A tyrosine on one of the target's helices sits at the centre of this site, between a run of loop residues and a second helix rich in charged side chains. The target is a helicase-associated domain-containing protein, and the binder is an 88-residue minibinder that meets it with helices 3 and 4. All structures and outcomes here come from computed predictions, not from measurements.

Target sequence: MTTYESKPVAKWNTRDFQAYLKAEHERLYGVPYVPFRGYQAEAGMLGRWVGTKRKPGEHGAELTKRFIDLCFAEYKPSLEYPGLSFGFMQTFMGRNLQRASSALAAEQQRAERNEGVDNTWF

Starting binder: MTAEEVARRIRELLSQRPVTDEALHEAIDLVEENMETFSGIELDQLADIIGYAMIYPLKDMSPETRKRFNEFRAALKDRIMELAEAAQ

A model of the two together, with the target as the first chain:
């Protein structure tokens, strides 16, 4: 059991996401995960997305995880390009952020309707 | 050894074809011997070199070597992140 597996995604920090990326990449593609520009640059990118103890993120942990999952689902490894990284995801697969955002919003609207919450935009 | 000398040696070890379990163990040893003295930037460079070099050869390593490699990469990442956090 890894640290991130024992807690809700909303509580994941940058190190949890790094561990998640490594684990899923190796599970899906069978090759080592290599950060696009190293672990420090990756941590900076993830920190901007999910936030740090010092500042909120641009997207939050839940949206970030959904984005990553969509990128893994979309990507087809080849002999020339056998794997993926978060740096590549944010640079070349950014359309999946809109898809993840829409899916999360739809889930929240269903939950709000089930609790009697009006989903009228303001 | 300097970080550049270690990097050059690791490239030599892991450019052999086929890459042997022994070459990978030696490359890991070189980085582990320097975990406490090299900077986070230097260690991140070495992590990059080893990671890319092992994309294809890793599947041919013994289960014991693959286990060591995975544990080493986790420890190396943790050390790199520890150094990066200390510099904040």
């Amino acid at each position: 059991m890894t640290t991130y597996e024992s807690k809700p995604v909303a509580k994941w920090n940058t190190r949890d996401f790094q561990a998640y990326l490594k684990a899923e990449h190796e599970r899906l593609y069978g090759v080592p995960y290599v950060p696009f520009r190293g672990y420090q640059a990756e941590a900076g990118m993830l920190g901007r997305w999910v936030g740090t103890k010092r500042k909120p993120g641009e997207h939050g942990a839940e949206l970030t995880k959904r984005f990553i999952d969509l990128c893994f689902a979309e990507y087809k490894p080849s002999l020339e390009y056998p794997g993926l990284s978060f740096g590549f995801m944010q640079t070349f697969m950014g359309r999946n952020l809109q898809r993840a955002s829409s899916a999360l919003a739809a889930e929240q609207q269903r939950a709000e309707r089930n609790e009697g919450v009006d989903n009228t935009w303001f | 050894m300097t970080a550049e000398e270690v990097a050059r040696r690791i490239r030599e070890l892991l450019s052999q074809r086929p890459v042997t379990d022994e070459a990978l163990h030696e490359a890991i040893d070189l980085v582990e011997e320097n975990m406490e003295t090299f900077s986070g930037i230097e260690l991140d460079q070495l992590a990059d070199i080893i990671g890319y070099a092992m994309i294809y050869p890793l599947k041919d390593m013994s289960p014991e070597t693959r286990k060591r490699f995975n544990e080493f990469r986790a420890a190396l990442k943790d050390r790199i992140m520890e150094l990066a956090e200390a510099a904040q």

Each step is compared with the parent sequence, meaning the best design so far. Residues belong to the binder unless marked as the target's.

Step 1. With I41S+D48Q, the predicted association seems to improve. On helix 3, D48 only grazes target V34 and P35, whereas Q48 hydrogen-bonds to the backbone of target P35 and G38 and rests against target R37. Position 41 stays peripheral, so the amide, a donor that aspartate lacks, is the likelier contributor, though it is not tested alone. Both changes carry forward.

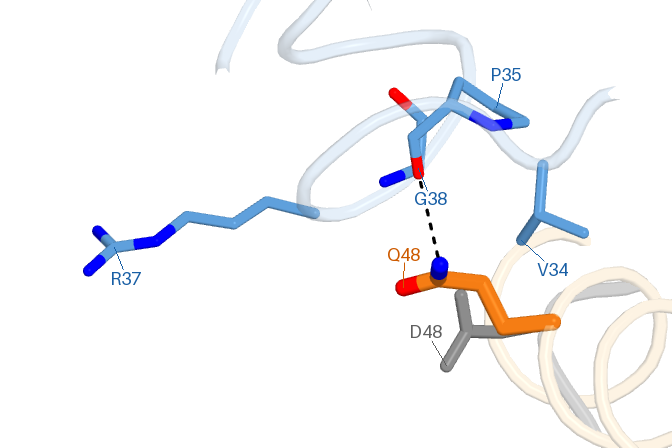
D48Q beside target V34, P35, R37 and G38, with the old side chain gray, the new one orange and target residues blue. Dashes in these pictures mark polar contacts in a single prediction; only those that persist from model to model count as bonds in the text.

Step 2. The binder bearing Y52H+M81Y falls far below the parent sequence in the prediction. Y52 normally covers target V34, and M81 fits against target Y39 and A43. The variant cannot be placed reliably, so neither change can be singled out.

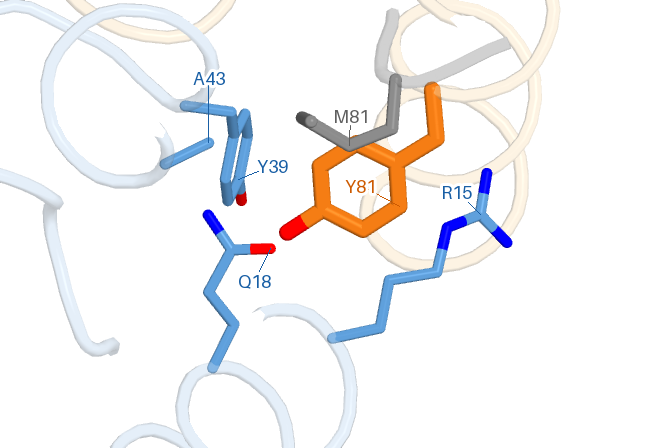
M81Y with target R15, Q18, Y39 and A43.

Step 3. The I55L+D78Y variant looks like a much worse binder in the model. In the parent sequence, I55 nestles against target V31 and P82, while D78 skims target R15. Altered branching or lost charge could matter, but no dependable structure emerges to distinguish them.

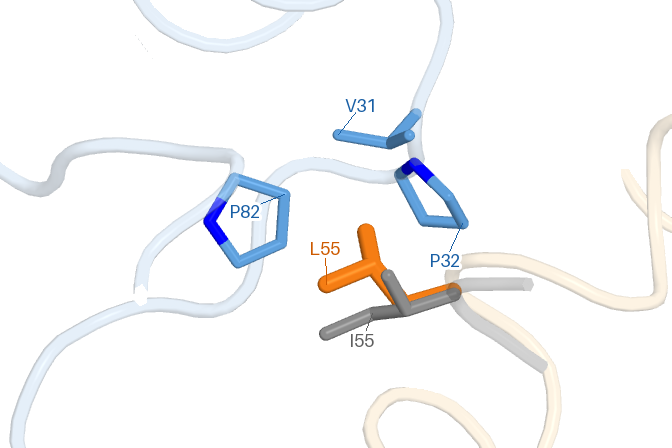
I55L overlaid on the parent pose, with target V31, P32 and P82.

Step 4. The D44Y+D78K variant is predicted to bind far less tightly, and its position on the target is uncertain. D44 accepts hydrogen bonds from the backbone of target Y39 and Q40, a role that probably suits a bulky ring poorly. K78 may also repel target R15.

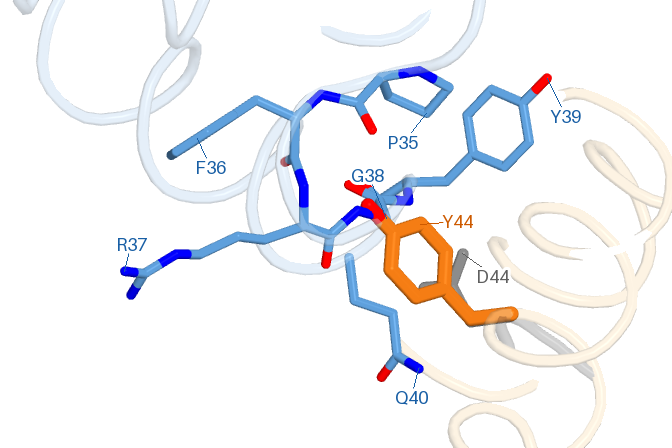
D44Y overlaid on the parent pose, with target P35 through Q40.

Step 5. With A74D, the computed association improves greatly. A74, on helix 4, has no lasting contact, while D74 forms a salt bridge with target K22. The charge pair apparently outweighs Q48's lost contacts with target R37 and the target G38 backbone. D74 joins the parent sequence.

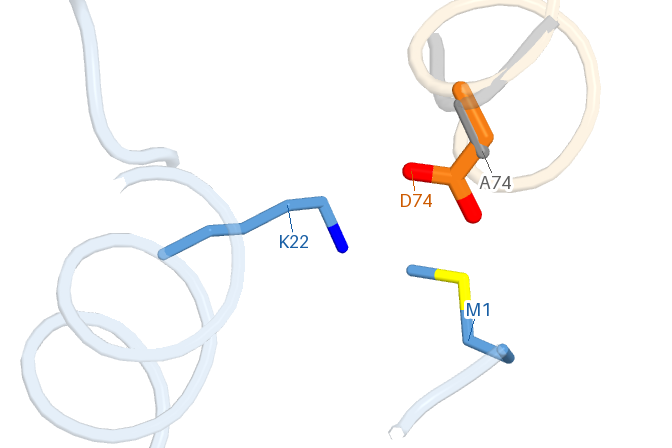
A74D with target M1 and K22.

Step 6. The binder bearing R73Y is predicted to underperform the parent sequence by a wide margin. R73, on helix 4, hydrogen-bonds to target Y39 and the backbone of target Y33. Here Y73 merely leans on target Y39, suggesting that a rigid ring cannot match arginine's flexible polar reach.

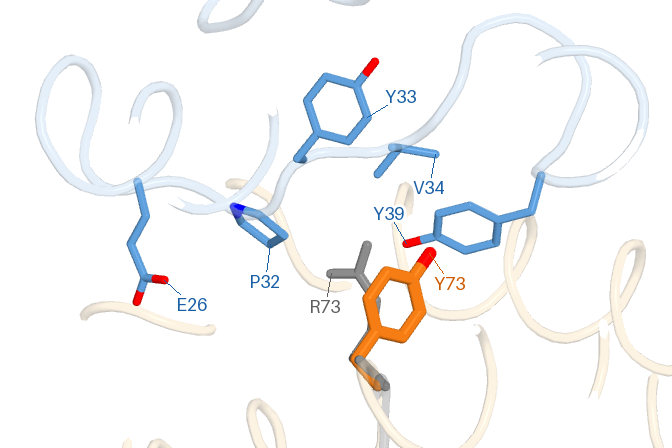
R73Y with target E26, P32, Y33, V34 and Y39.

Step 7. The D74W+E82D variant looks like a far better binder in the model. W74 trades the salt bridge for broad packing across target A19, K22 and A23, where small alanines and the lysine's hydrocarbon stem plausibly suit an indole. D82 pairs with target R15, which E82 hardly engages. Either change or both may account for the gain, and both carry forward.

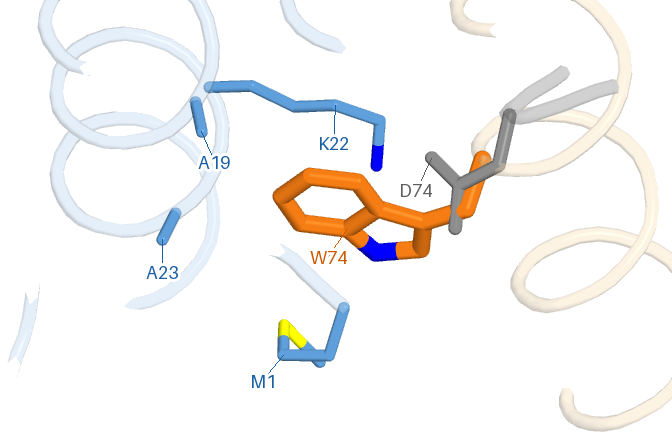
D74W with target M1, A19, K22 and A23.

Step 8. The G40Q+A84T variant is expected to bind about as tightly as the parent sequence. Binder position 40 exchanges a backbone hydrogen bond to target Q40 for packing against it, and T84 touches that glutamine as A84 does. This edge seems tolerant, but neither change is kept.

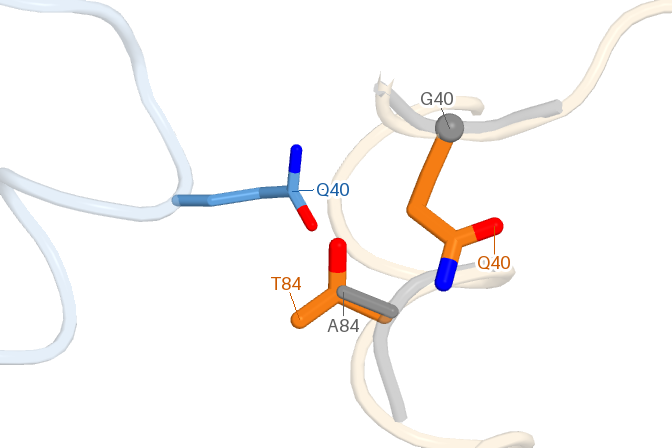
Binder changes G40Q+A84T around target Q40.

Step 9. With K77I, the predicted association seems to hold. Isoleucine preserves the contact with target Y39, adds one with target K22 and removes a positive charge near target R15. Hydrocarbon packing may count for more than charge here. The parent sequence retains K77.

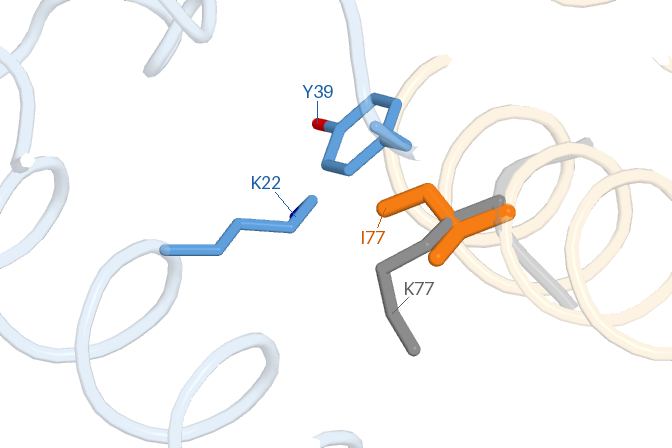
K77I with target K22 and Y39.

Step 10. The binder bearing G51V+D78G heavily underperforms the parent sequence in the calculation, with no trustworthy placement. G51 lies just off target P32 and V34, where valine may crowd the loop. D78 by now forms a salt bridge with target R15, and glycine would remove it and could loosen helix 4.

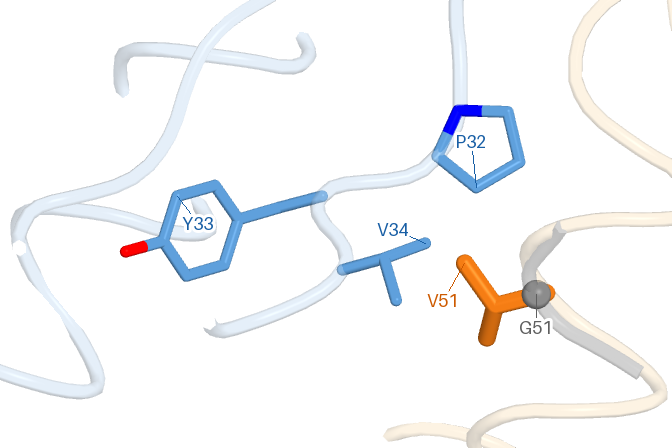
G51V overlaid on the parent pose, with target P32, Y33 and V34.

Step 11. The R73Y+W74D variant is modelled as a much worse binder. Position 73 gives up its hydrogen bond to the target Y33 backbone and the salt bridge it now has with target E26. D74 pairs with target K22 again but uncovers target A19 and A23. Both losses plausibly contribute.

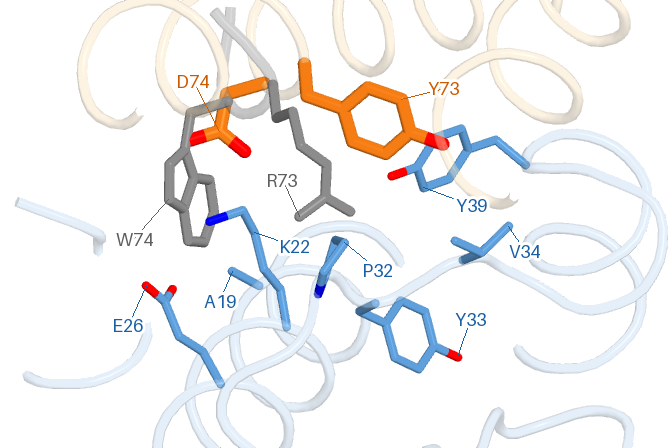
R73Y+W74D with target A19, K22, E26, Y33 and Y39.

Step 12. The I80L variant is predicted to bind far less tightly than the parent sequence. I80, on helix 4, presses against target Y39, and with leucine the model finds no convincing arrangement. Since the two side chains are isomers, shape seems to matter beyond hydrophobicity.

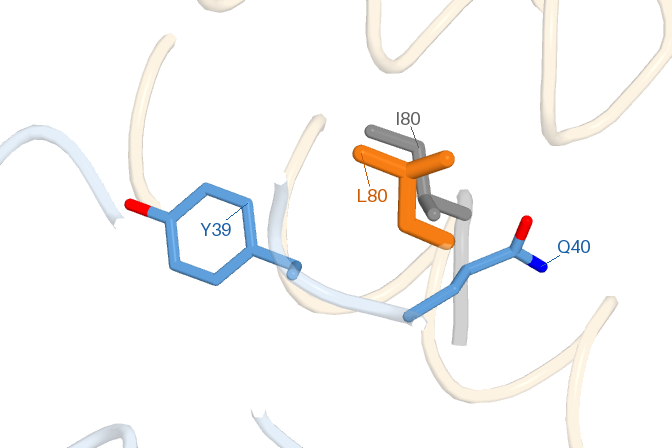
I80L with target Y39 and Q40.

Step 13. With D78E, the computed association seems to deteriorate. The salt bridge to target R15 survives, so that contact does not explain the result. The longer side chain may shift helix 4, since W74 loses target A23 and M81 loses target R15.

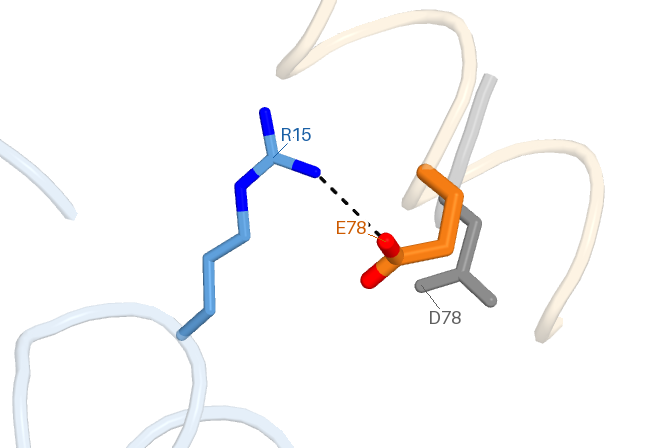
D78E with target R15.

Step 14. The binder bearing Q48N+M81V is predicted to trail far behind the parent sequence. N48 misses the hydrogen bond to the target P35 backbone. M81 spans target R15, Q18, Y39, Q40 and A43, whereas V81 reaches only the arginine. Both replacements look too short, though their effects are not separated.

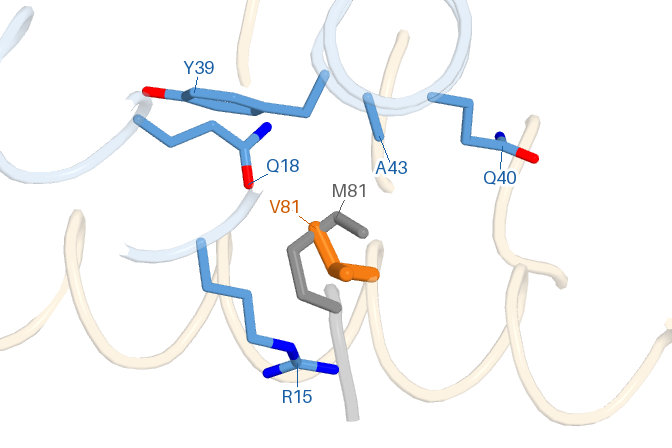
M81V with target R15, Q18, Y39, Q40 and A43.

Step 15. The S41R+E85D variant looks neither better nor worse in the model. Position 41 still only brushes target Q40, and D85 maintains the salt bridge that E85 makes with target R15. These similar contacts fit the level result, and the parent sequence stands.

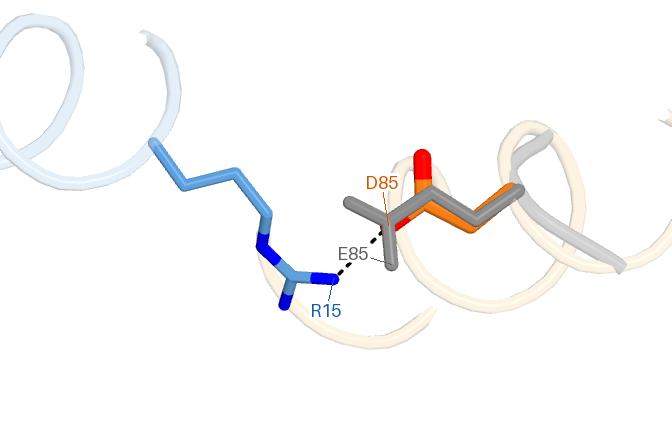
E85D with target R15.

Step 16. The K77M+E85L variant has about the same predicted affinity as the parent sequence. M77 stays against target Y39 and reaches target A19, while L85 forfeits the salt bridge to target R15. That bridge may be dispensable with D78 and D82 nearby, or methionine may offset its loss. Neither change is kept.

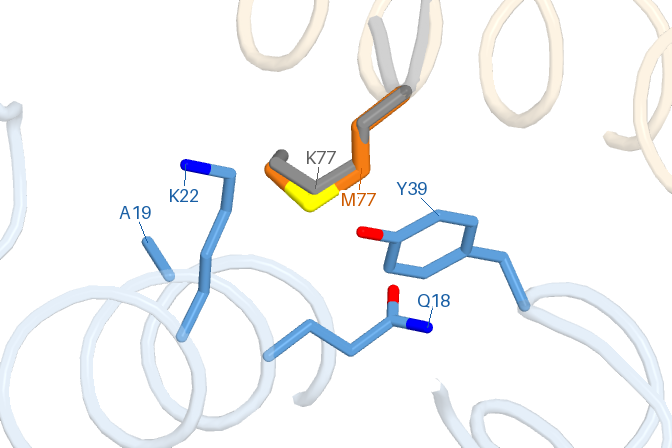
K77M with target Q18, A19, K22 and Y39.

Step 17. With R73Y+E85A, the modelled association seems to weaken. This time Y73 retains the hydrogen bond to the target Y33 backbone and the packing against target K22 and P32, but it cannot form a salt bridge with target E26. A85 lets go of target R15. Either missing charge pair could contribute, although step 6 points toward position 73.

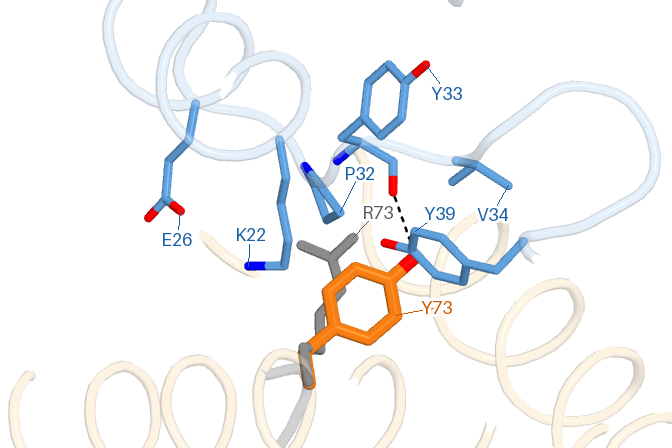
R73Y with target K22, E26, P32 and Y33.

Step 18. The binder bearing G51N underperforms the parent sequence in the prediction. N51 makes fuller contact with target V34, but F69 loses target P32 and D78 loses its salt bridge to target R15. A side chain here may nudge the binder out of position, which would also fit step 10.

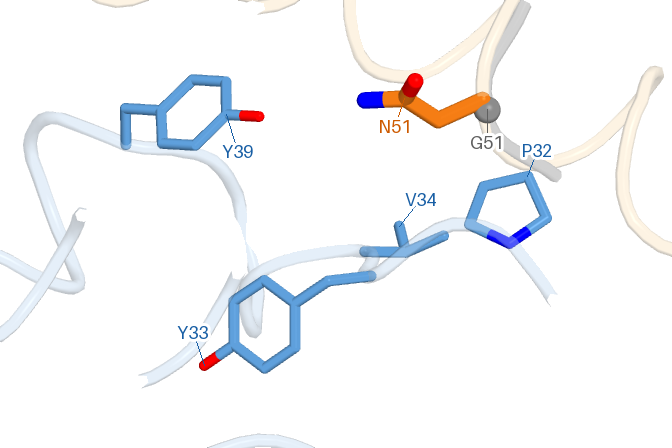
G51N with target P32, Y33, V34 and Y39.

The best design overall is the step 7 variant, which differs from the start by I41S+D48Q+A74W+E82D. It ranks far above the starting binder, and its interface is predicted with confidence.

Final sequence: MTAEEVARRIRELLSQRPVTDEALHEAIDLVEENMETFSGSELDQLAQIIGYAMIYPLKDMSPETRKRFNEFRWALKDRIMDLAEAAQ

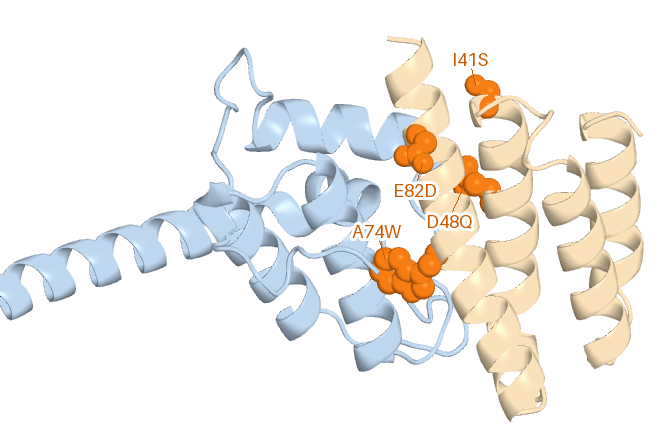
The whole final complex, with the target pale blue, the binder pale orange and side chains that differ from the start as orange spheres.

Against this target, the predictions favor a helix 3 that offers polar groups to exposed backbone: D44 for target Y39 and Q40, and Q48 for target P35. Y52, I55, Y56 and L58, joined by F69, lay nonpolar surface over target V31, P32, V34 and P82, though none is tested alone.

On helix 4, they favor arginine at 73 for target E26 and the target Y33 backbone, and tryptophan at 74 across target A19, K22 and A23. Isoleucine at 80 and a long, flexible methionine at 81 fit around target Y39, and short acids at 78 and 82 face target R15. Positions 40, 41, 77, 84 and 85 appear more forgiving.

The predictions argue most directly against tyrosine at 73, leucine at 80, a longer acid at 78 and added bulk at 51. Paired changes also caution against a ring at 44 or 81 and against shortening 48 or 81.